A tryptophan lies on a strand of our target, a DUF2147 domain-containing protein from Pseudomonadota, and the side chains of a 77-residue minibinder gather around it. That is where we begin. Nobody has measured binding here: every structure and outcome is a computational prediction.

Here is the target: MSQPAVPQGVWLMDGRVAVQIFECEGLMCGRVVWLRVPRDPQGQFNLDKKNPVPALRRRKLCGLTILWGLRPTGSNHWVDGWFYNPDDGKSYSVKADLQSDDVIVARIYAGVPIFGRTKTLARVAHETSDGWC

And here is the starting binder: QREEEALRYYYAEFLREARRKRSAIDRLARSGSPEDRARADRYLEFFALMKVQFRQNPSNAERIYRQFRAFFDRLEA

A model of the two together, with the target as the first chain:
């Protein structure tokens, strides 16, 4: 039985970051490909400064994998993934549902899902504004 | 305590398996194939992500280890 295809493409979350979704060894992953604010006030690229691993703090936010390891459990459902949030340097559990060809609904949570947050990701056309990695 | 013992066990197993897989990653990285080199880069990125997970979510050590294995079992050592 073939595994469900991941919803490849570029997806906007919160109007602040676009994530390229791709298949990673049979799972769903996502890397940053656009940031509304890619640079600090001094004009330098924003870095992963809050990362708990000191050696990783020099990485640019552009290109960073922030969704990873979501396992398919049905036609349009992925579970048991992680969302890394560079704003606080913490990882959260994530599950996602493909609601339509252009809408993903993700549940991001730290413990039980009921205390989490729901994010809607909208498929976007490429190169519609500045900020592309 | 019980969570600390589980973390210690699964992190030790993670390091052991990561070491076993590192030679295969290195072979991909030295390949003349751009596809193989890209795959090697992806595995290295995922090693970094797994270290973050163990550090940030120690109470989920077994889950993290199982996800590591599901990812990396596709790569022959």
């Amino acid at each position: 039985m073939s595994q469900p295809a991941v919803p490849q493409g570029v997806w906007l979350m919160d109007g602040r970051v676009a994530v390229q979704i791709f298949e990673c060894e049979g799972l769903m992953c996502g890397r940053v490909v656009w940031l509304r604010v890619p640079r600090d006030p001094q004009g330098q690229f924003n870095l992963d400064k809050k990362n708990p691993v000191p050696a990783l703090r020099r990485r640019k936010l552009c290109g960073l994998t922030i969704l990873w390891g979501l396992r398919p459990t049905g036609s349009n459902h992925w579970v048991d993934g992680w969302f890394y949030n560079p704003d606080d340097g913490k990882s959260y559990s994530v599950k996602a549902d493909l609601q339509s060809d252009d809408v993903i609904v993700a549940r991001i949570y730290a413990g039980v899902p009921i205390f989490g947050r729901t994010k809607t990701l909208a498929r976007v056309a490429h190169e519609t504004s500045d900020g592309w990695c | 305590q019980r969570e600390e013992e589980a973390l210690r066990y699964y992190y030790a197993e993670f390091l052991r398996e990561a070491r076993r897989k590192r030679s295969a990653i290195d072979r991909l990285a030295r390949s003349g194939s751009p596809e193989d080199r890209a795959r090697a880069d992806r595995y290295l990125e995922f090693f970094a992500l797994m270290k973050v997970q163990f550090r940030q979510n120690p109470s989920n050590a077994e889950r993290i280890y199982r996800q590591f294995r599901a990812f990396f079992d596709r790569l022959e050592a």

The tryptophan is the target's W82, and the binder's Q53, N57, R63, I64 and Q67 all rest against it. Another target tryptophan, W68, meets the binder's hydrophobic F46, L49, M50 and F71. A loop of the target presents the acidic E25 to the binder's R39, Y43 and R74. Nearly all these binder residues come from helices 2 and 3. Every replacement we make is in the binder, and we compare each variant with the best design so far, the baseline.

## Variant 1: Q67→M

Against the target, the Q67→M variant is predicted to perform on par with the baseline. The glutamine, in helix 3, hydrogen-bonds to the target's W82 and the backbone of D80. Methionine gives up those bonds but lies against G81 and W82, so packing may make up for them. We keep the glutamine.

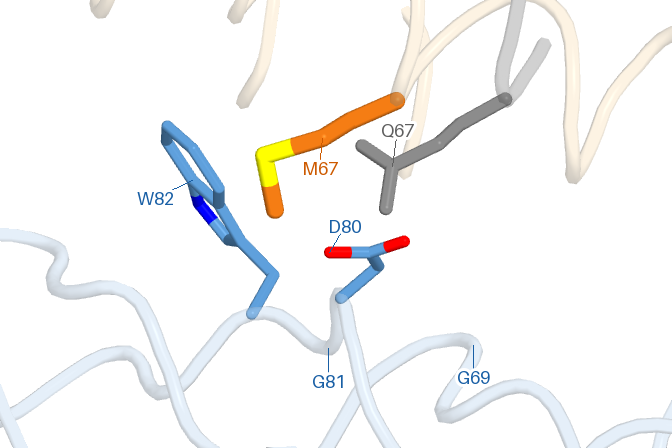
Q67→M beside the target's D80, G81 and W82, with the old side chain in gray, the new one in orange and target residues in blue. These views use one predicted model apiece and draw its polar contacts as dashes; the discussion ignores those that don't recur across predictions.

## Variant 2: V52→L

With V52→L, modelled binding comes out about equal to the baseline. This helix 2 valine touches the target's P52, and so does leucine. The extra carbon finds no new partner, and valine stays.

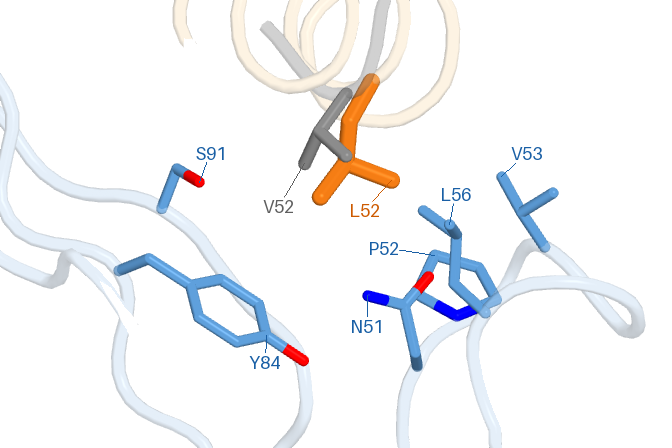
V52→L near the target's P52, V53 and L56.

## Variant 3: R63→P and R74→M

Under R63→P and R74→M, predicted binding is far worse. Both arginines sit in helix 3: R63 hydrogen-bonds to the target's S93 and G81 backbone, and R74 to its E25 backbone. The variant cannot be placed reliably on the target. Proline may distort the helix, and methionine's side chain cannot donate a hydrogen bond, but this pair alone cannot apportion the blame. We take neither.

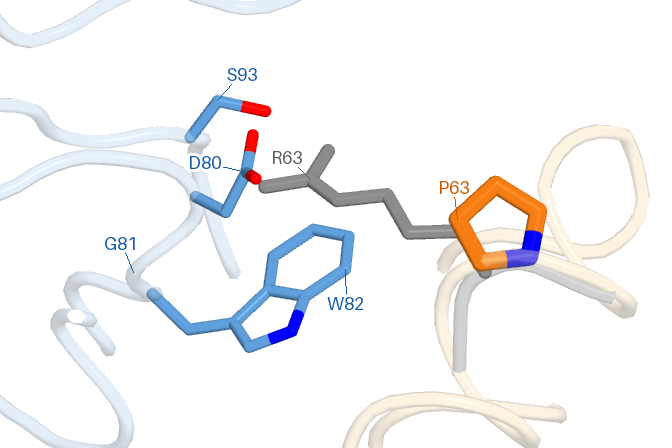
R63→P laid onto the earlier pose, by the target's G81, W82 and S93.

## Variant 4: R63→E

The R63→E replacement spares predicted affinity. That may surprise you, because glutamate loses the arginine's hydrogen bonds and its contact with the target's W82, and brings a negative charge near D80. New packing elsewhere, including the binder's F46 against W82, may compensate. The arginine looks dispensable, but with nothing gained, it stays.

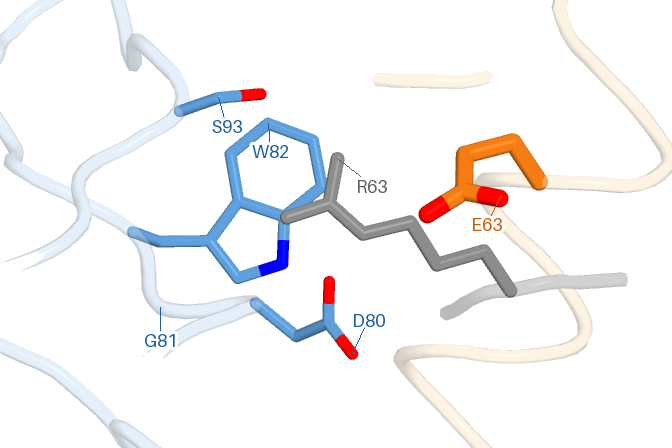
R63→E alongside the target's D80, W82 and S93.

## Variant 5: R74→K

The R74→K variant is computed to perform about as well as the baseline. Lysine, like arginine, lies along the target's E25 and hydrogen-bonds to its backbone. Both are long, flexible and tipped with a positive donor, which probably makes them interchangeable here. The baseline stands.

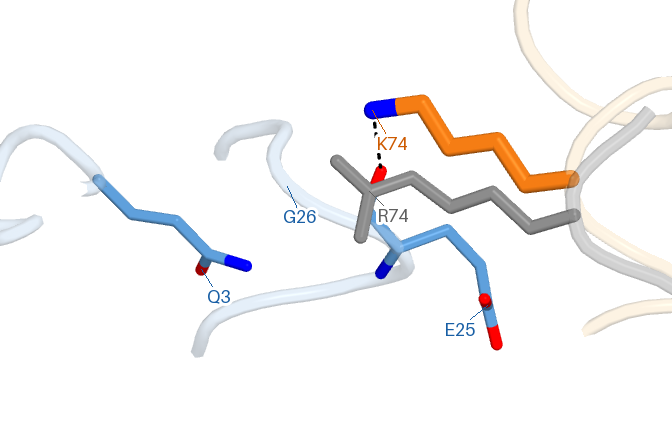
R74→K next to the target's E25 and G26.

## Variant 6: R74→Y

With R74→Y, predicted binding comes out far weaker, and we have no trustworthy complex to inspect. Tyrosine can donate a hydrogen bond, but its rigid, uncharged ring presumably cannot meet the target's E25 backbone as arginine and lysine do. We keep R74.

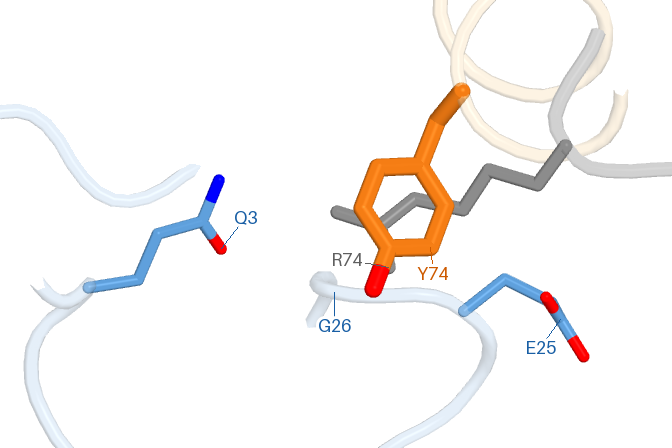
R74→Y superimposed on the earlier pose, with the target's E25 and G26.

## Variant 7: Y43→L and Q53→P

Under Y43→L and Q53→P, modelled binding is worse. In helix 2, Y43 hydrogen-bonds to the target's E25, while Q53 bonds to S91 and rests on W82. The variant's placement is uncertain, but neither new side chain can make those bonds, and proline may bend the helix. Either could be responsible, and both are dropped.

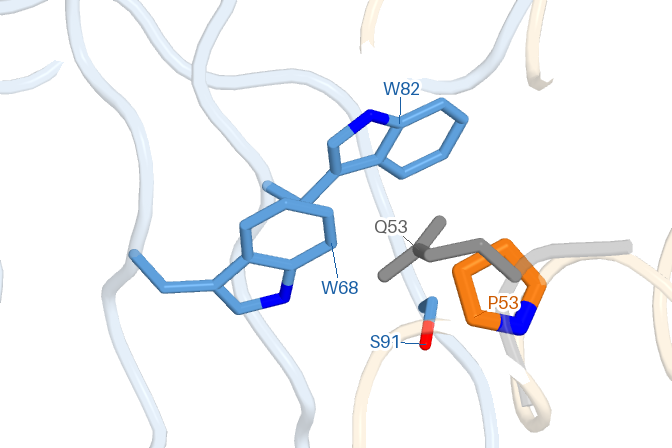
Q53→P among the target's W68, W82 and S91.

## Variant 8: E45→V and F71→I

Together, E45→V and F71→I severely compromise predicted affinity. E45, in helix 2, forms a salt bridge with the target's R59, and F71, in helix 3, nestles among its C24, E25, L27 and W68. No dependable pose emerges. Lost contacts could explain this, as could putting beta-branched residues into helices, and we cannot separate the replacements. The baseline holds.

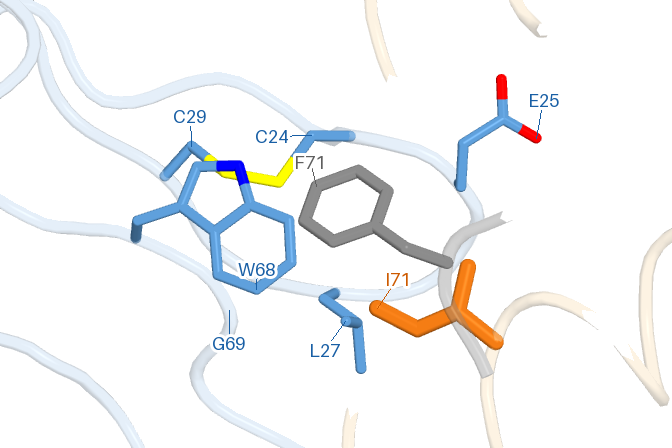
F71→I facing the target's C24, E25, L27 and W68.

## Variant 9: Y43→W

The Y43→W variant is predicted to perform worse than the baseline. Its contacts are unresolved, but tryptophan is bulkier and lacks the hydroxyl that tyrosine offers the target's E25. Being aromatic is apparently not enough here, so tyrosine remains.

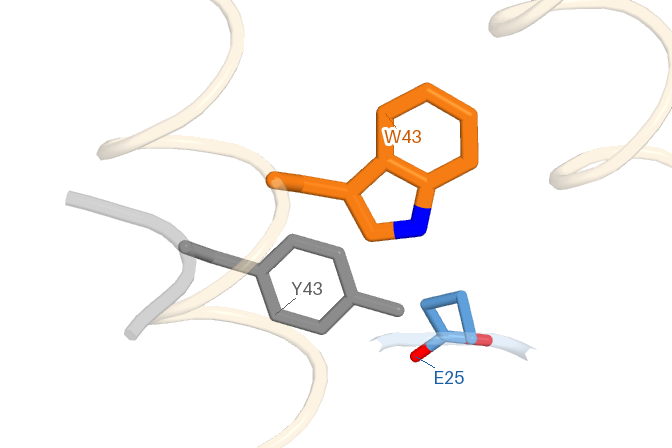
Y43→W beside the target's E25.

## Variant 10: M50→Y and Q53→A

With M50→Y and Q53→A, computed binding comes out about level with the baseline. In helix 2, tyrosine takes over methionine's contact with the target's W68. Alanine only grazes W68 and S91, losing glutamine's hydrogen bond to S91, while the binder's N57 gains one to that serine's backbone. Gains and losses may cancel, or both replacements may be nearly neutral. We leave this pair behind.

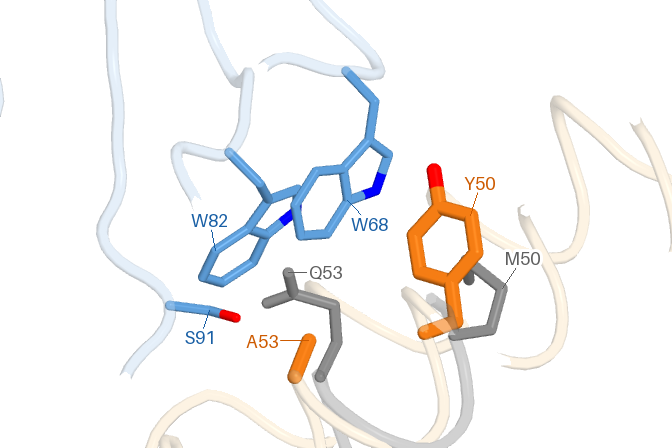
M50→Y and Q53→A with the target's W68, W82 and S91.

## Variant 11: F71→Y

Under F71→Y, predicted binding is far better. The ring keeps the target's E25, L27 and W68, and trades C24 for G69. Other binder residues adjust: E45 reaches W68, M50 moves from W68 to W82, and R74 touches L27. The hydroxyl may suit the polar edge of this patch, but no new hydrogen bond appears, and the contacts do not explain so large a gain. This is our new baseline.

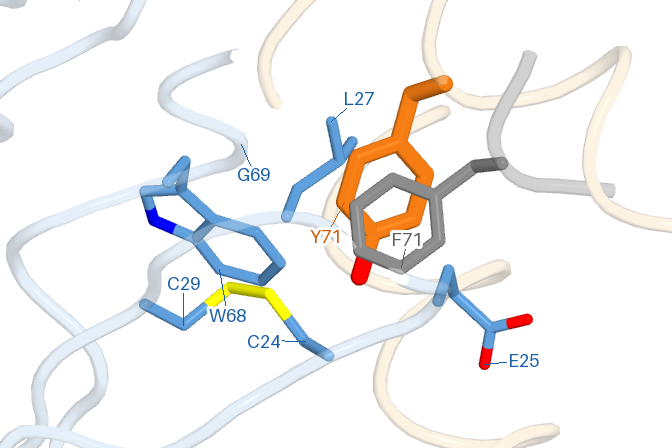
F71→Y amid the target's C24, E25, L27, W68 and G69.

## Variant 12: R39→Y

The R39→Y replacement sharply compromises predicted affinity. This helix 2 arginine forms a salt bridge with the target's E25, which a neutral tyrosine cannot do. The lost charge pair is a likely cause, though the variant has no reliable pose to confirm it. R39 stays.

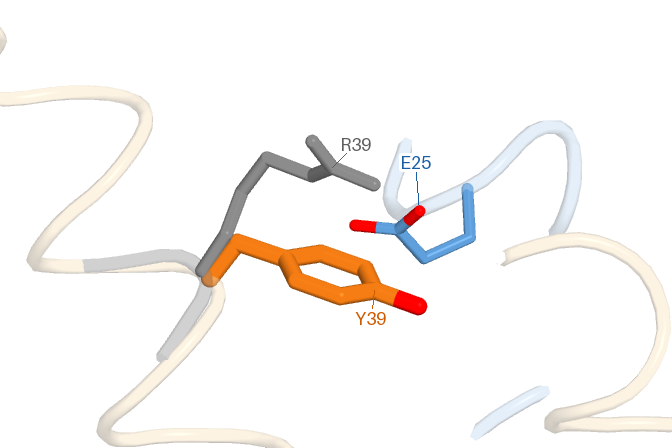
R39→Y laid onto the earlier pose, near the target's E25.

## Variant 13: E45→W and Q67→A

The variant with E45→W and Q67→A is predicted to perform worse than the baseline. Tryptophan spreads across the target's L56, R59, L64, T65 and W68, and the binder's D41 takes over the salt bridge to R59. Alanine still touches the target's W82 but loses the hydrogen bond to it. Broader packing does not carry this pair, whichever replacement is at fault, and we keep neither.

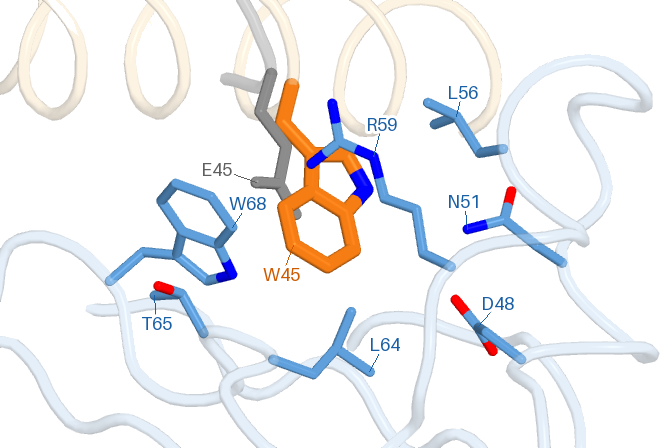
E45→W against the target's L56, R59, L64, T65 and W68.

## Variant 14: Y71→N

With Y71→N, modelled binding comes out far weaker, with no convincing placement on the target. Asparagine is short and polar, so it is probably a poor partner for the target's hydrophobic L27 and W68, where tyrosine lies. It is also a weak helix former. Tyrosine is retained.

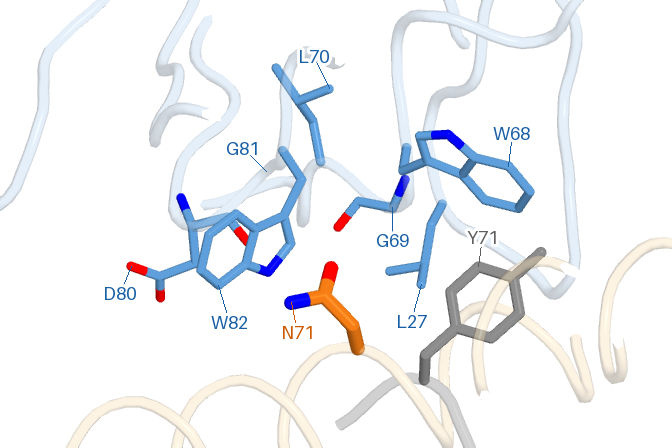
Y71→N overlaid on the earlier pose, by the target's L27, W68 and G69.

## Variant 15: R74→V

Under R74→V, predicted binding is far worse. Valine still touches the target's E25, but the backbone hydrogen bond and the contact with L27 are gone. Recall that lysine is tolerated here and tyrosine is not: the position seems to need a long, positive donor. We keep arginine.

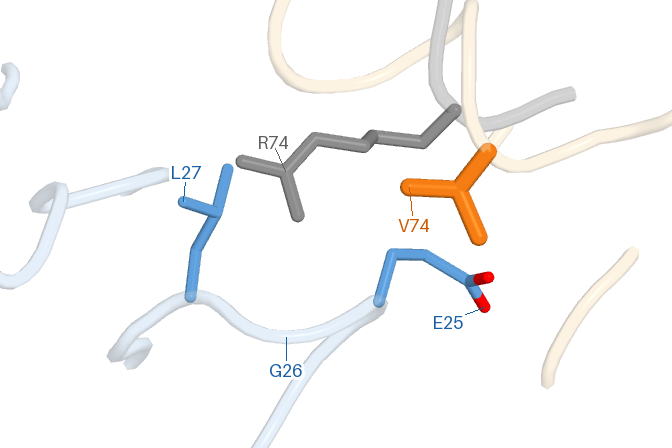
R74→V beside the target's E25, G26 and L27.

## Variant 16: F46→H and M50→Y

Together, F46→H and M50→Y boost predicted affinity, and the binder shifts on the target. In helix 2 of the baseline, F46 contacts the target's W68 and W82, and M50 contacts W82. Now histidine sits against C24 and tyrosine covers W68. The binder's R42 gains a salt bridge to E25, while its E45 exchanges the bridge to R59 for a hydrogen bond to T65.

The benefit may come from this whole rearrangement. We have seen M50→Y only in pairs, so neither replacement earns the credit alone. Both enter the baseline.

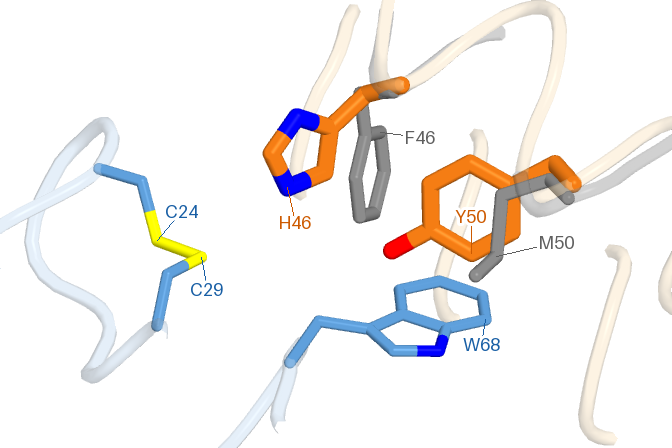
F46→H and M50→Y by the target's C24, C29 and W68, with the old binder laid onto the new pose.

## Variant 17: Y71→L

Against the target, the Y71→L variant is predicted to perform better than the baseline. In the shifted pose, tyrosine touches the target's C24, E25 and L27 but no longer W68. Leucine merely brushes E25, while the binder's R42 settles against E25 and its Q56 gains a hydrogen bond to N51. Leucine's own contacts do not explain the gain. Perhaps, with the binder's Y50 covering W68, a smaller, helix-friendly residue lets the rest fit more comfortably. We carry it forward.

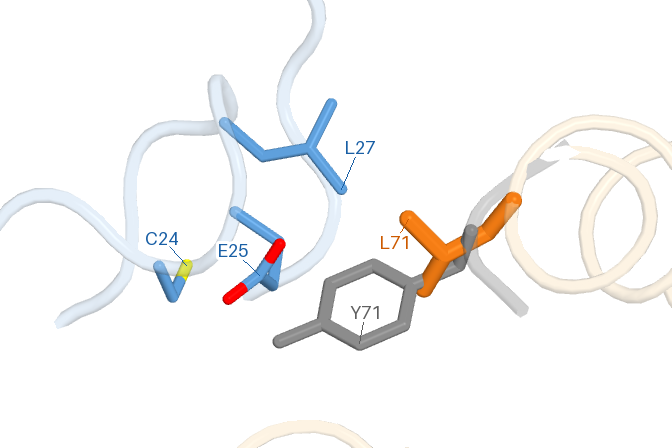
Y71→L near the target's C24, E25 and L27.

## What the target wants

That last variant is the best overall, and its sequence is: QREEEALRYYYAEFLREARRKRSAIDRLARSGSPEDRARADRYLEHFALYKVQFRQNPSNAERIYRQFRALFDRLEA

It differs from the start by F46→H, M50→Y and F71→L, and is predicted to bind far better, with a confidently modelled interface.

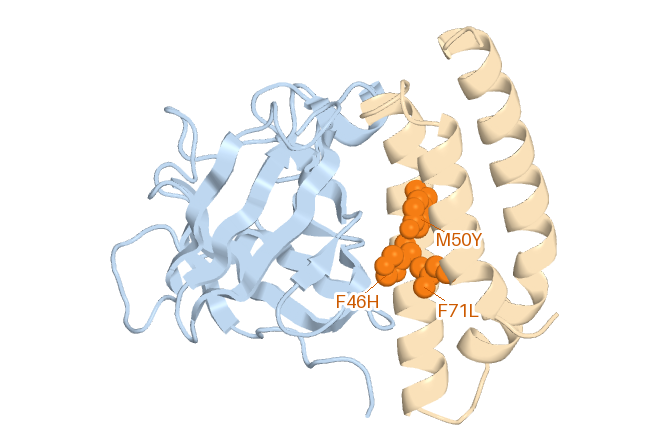
The whole final complex, with the target in pale blue, the binder in pale orange and the changed side chains, H46, Y50 and L71, as orange spheres.

The predictions favor, most clearly, positive charge around the target's E25: arginine at binder position 39 and arginine or lysine at 74, with R42 joining in the final pose. Nearby, they prefer tyrosine to tryptophan at 43. They also favor keeping both target tryptophans covered, W68 by the binder's L49 and Y50, the latter paired with H46, and W82 by I64 and a polar rim including Q53, N57, R63 and Q67. That rim has some latitude, since glutamate at 63 and methionine at 67 are each tolerated in the starting design.

Position 71 depends on its neighbors: tyrosine is favored over phenylalanine beside F46 and M50, and leucine over tyrosine beside H46 and Y50. The predictions argue against asparagine there, against tyrosine at 39, and against tyrosine or valine at 74. More tentatively, because we see them only in paired replacements, they discourage prolines in the binding helices.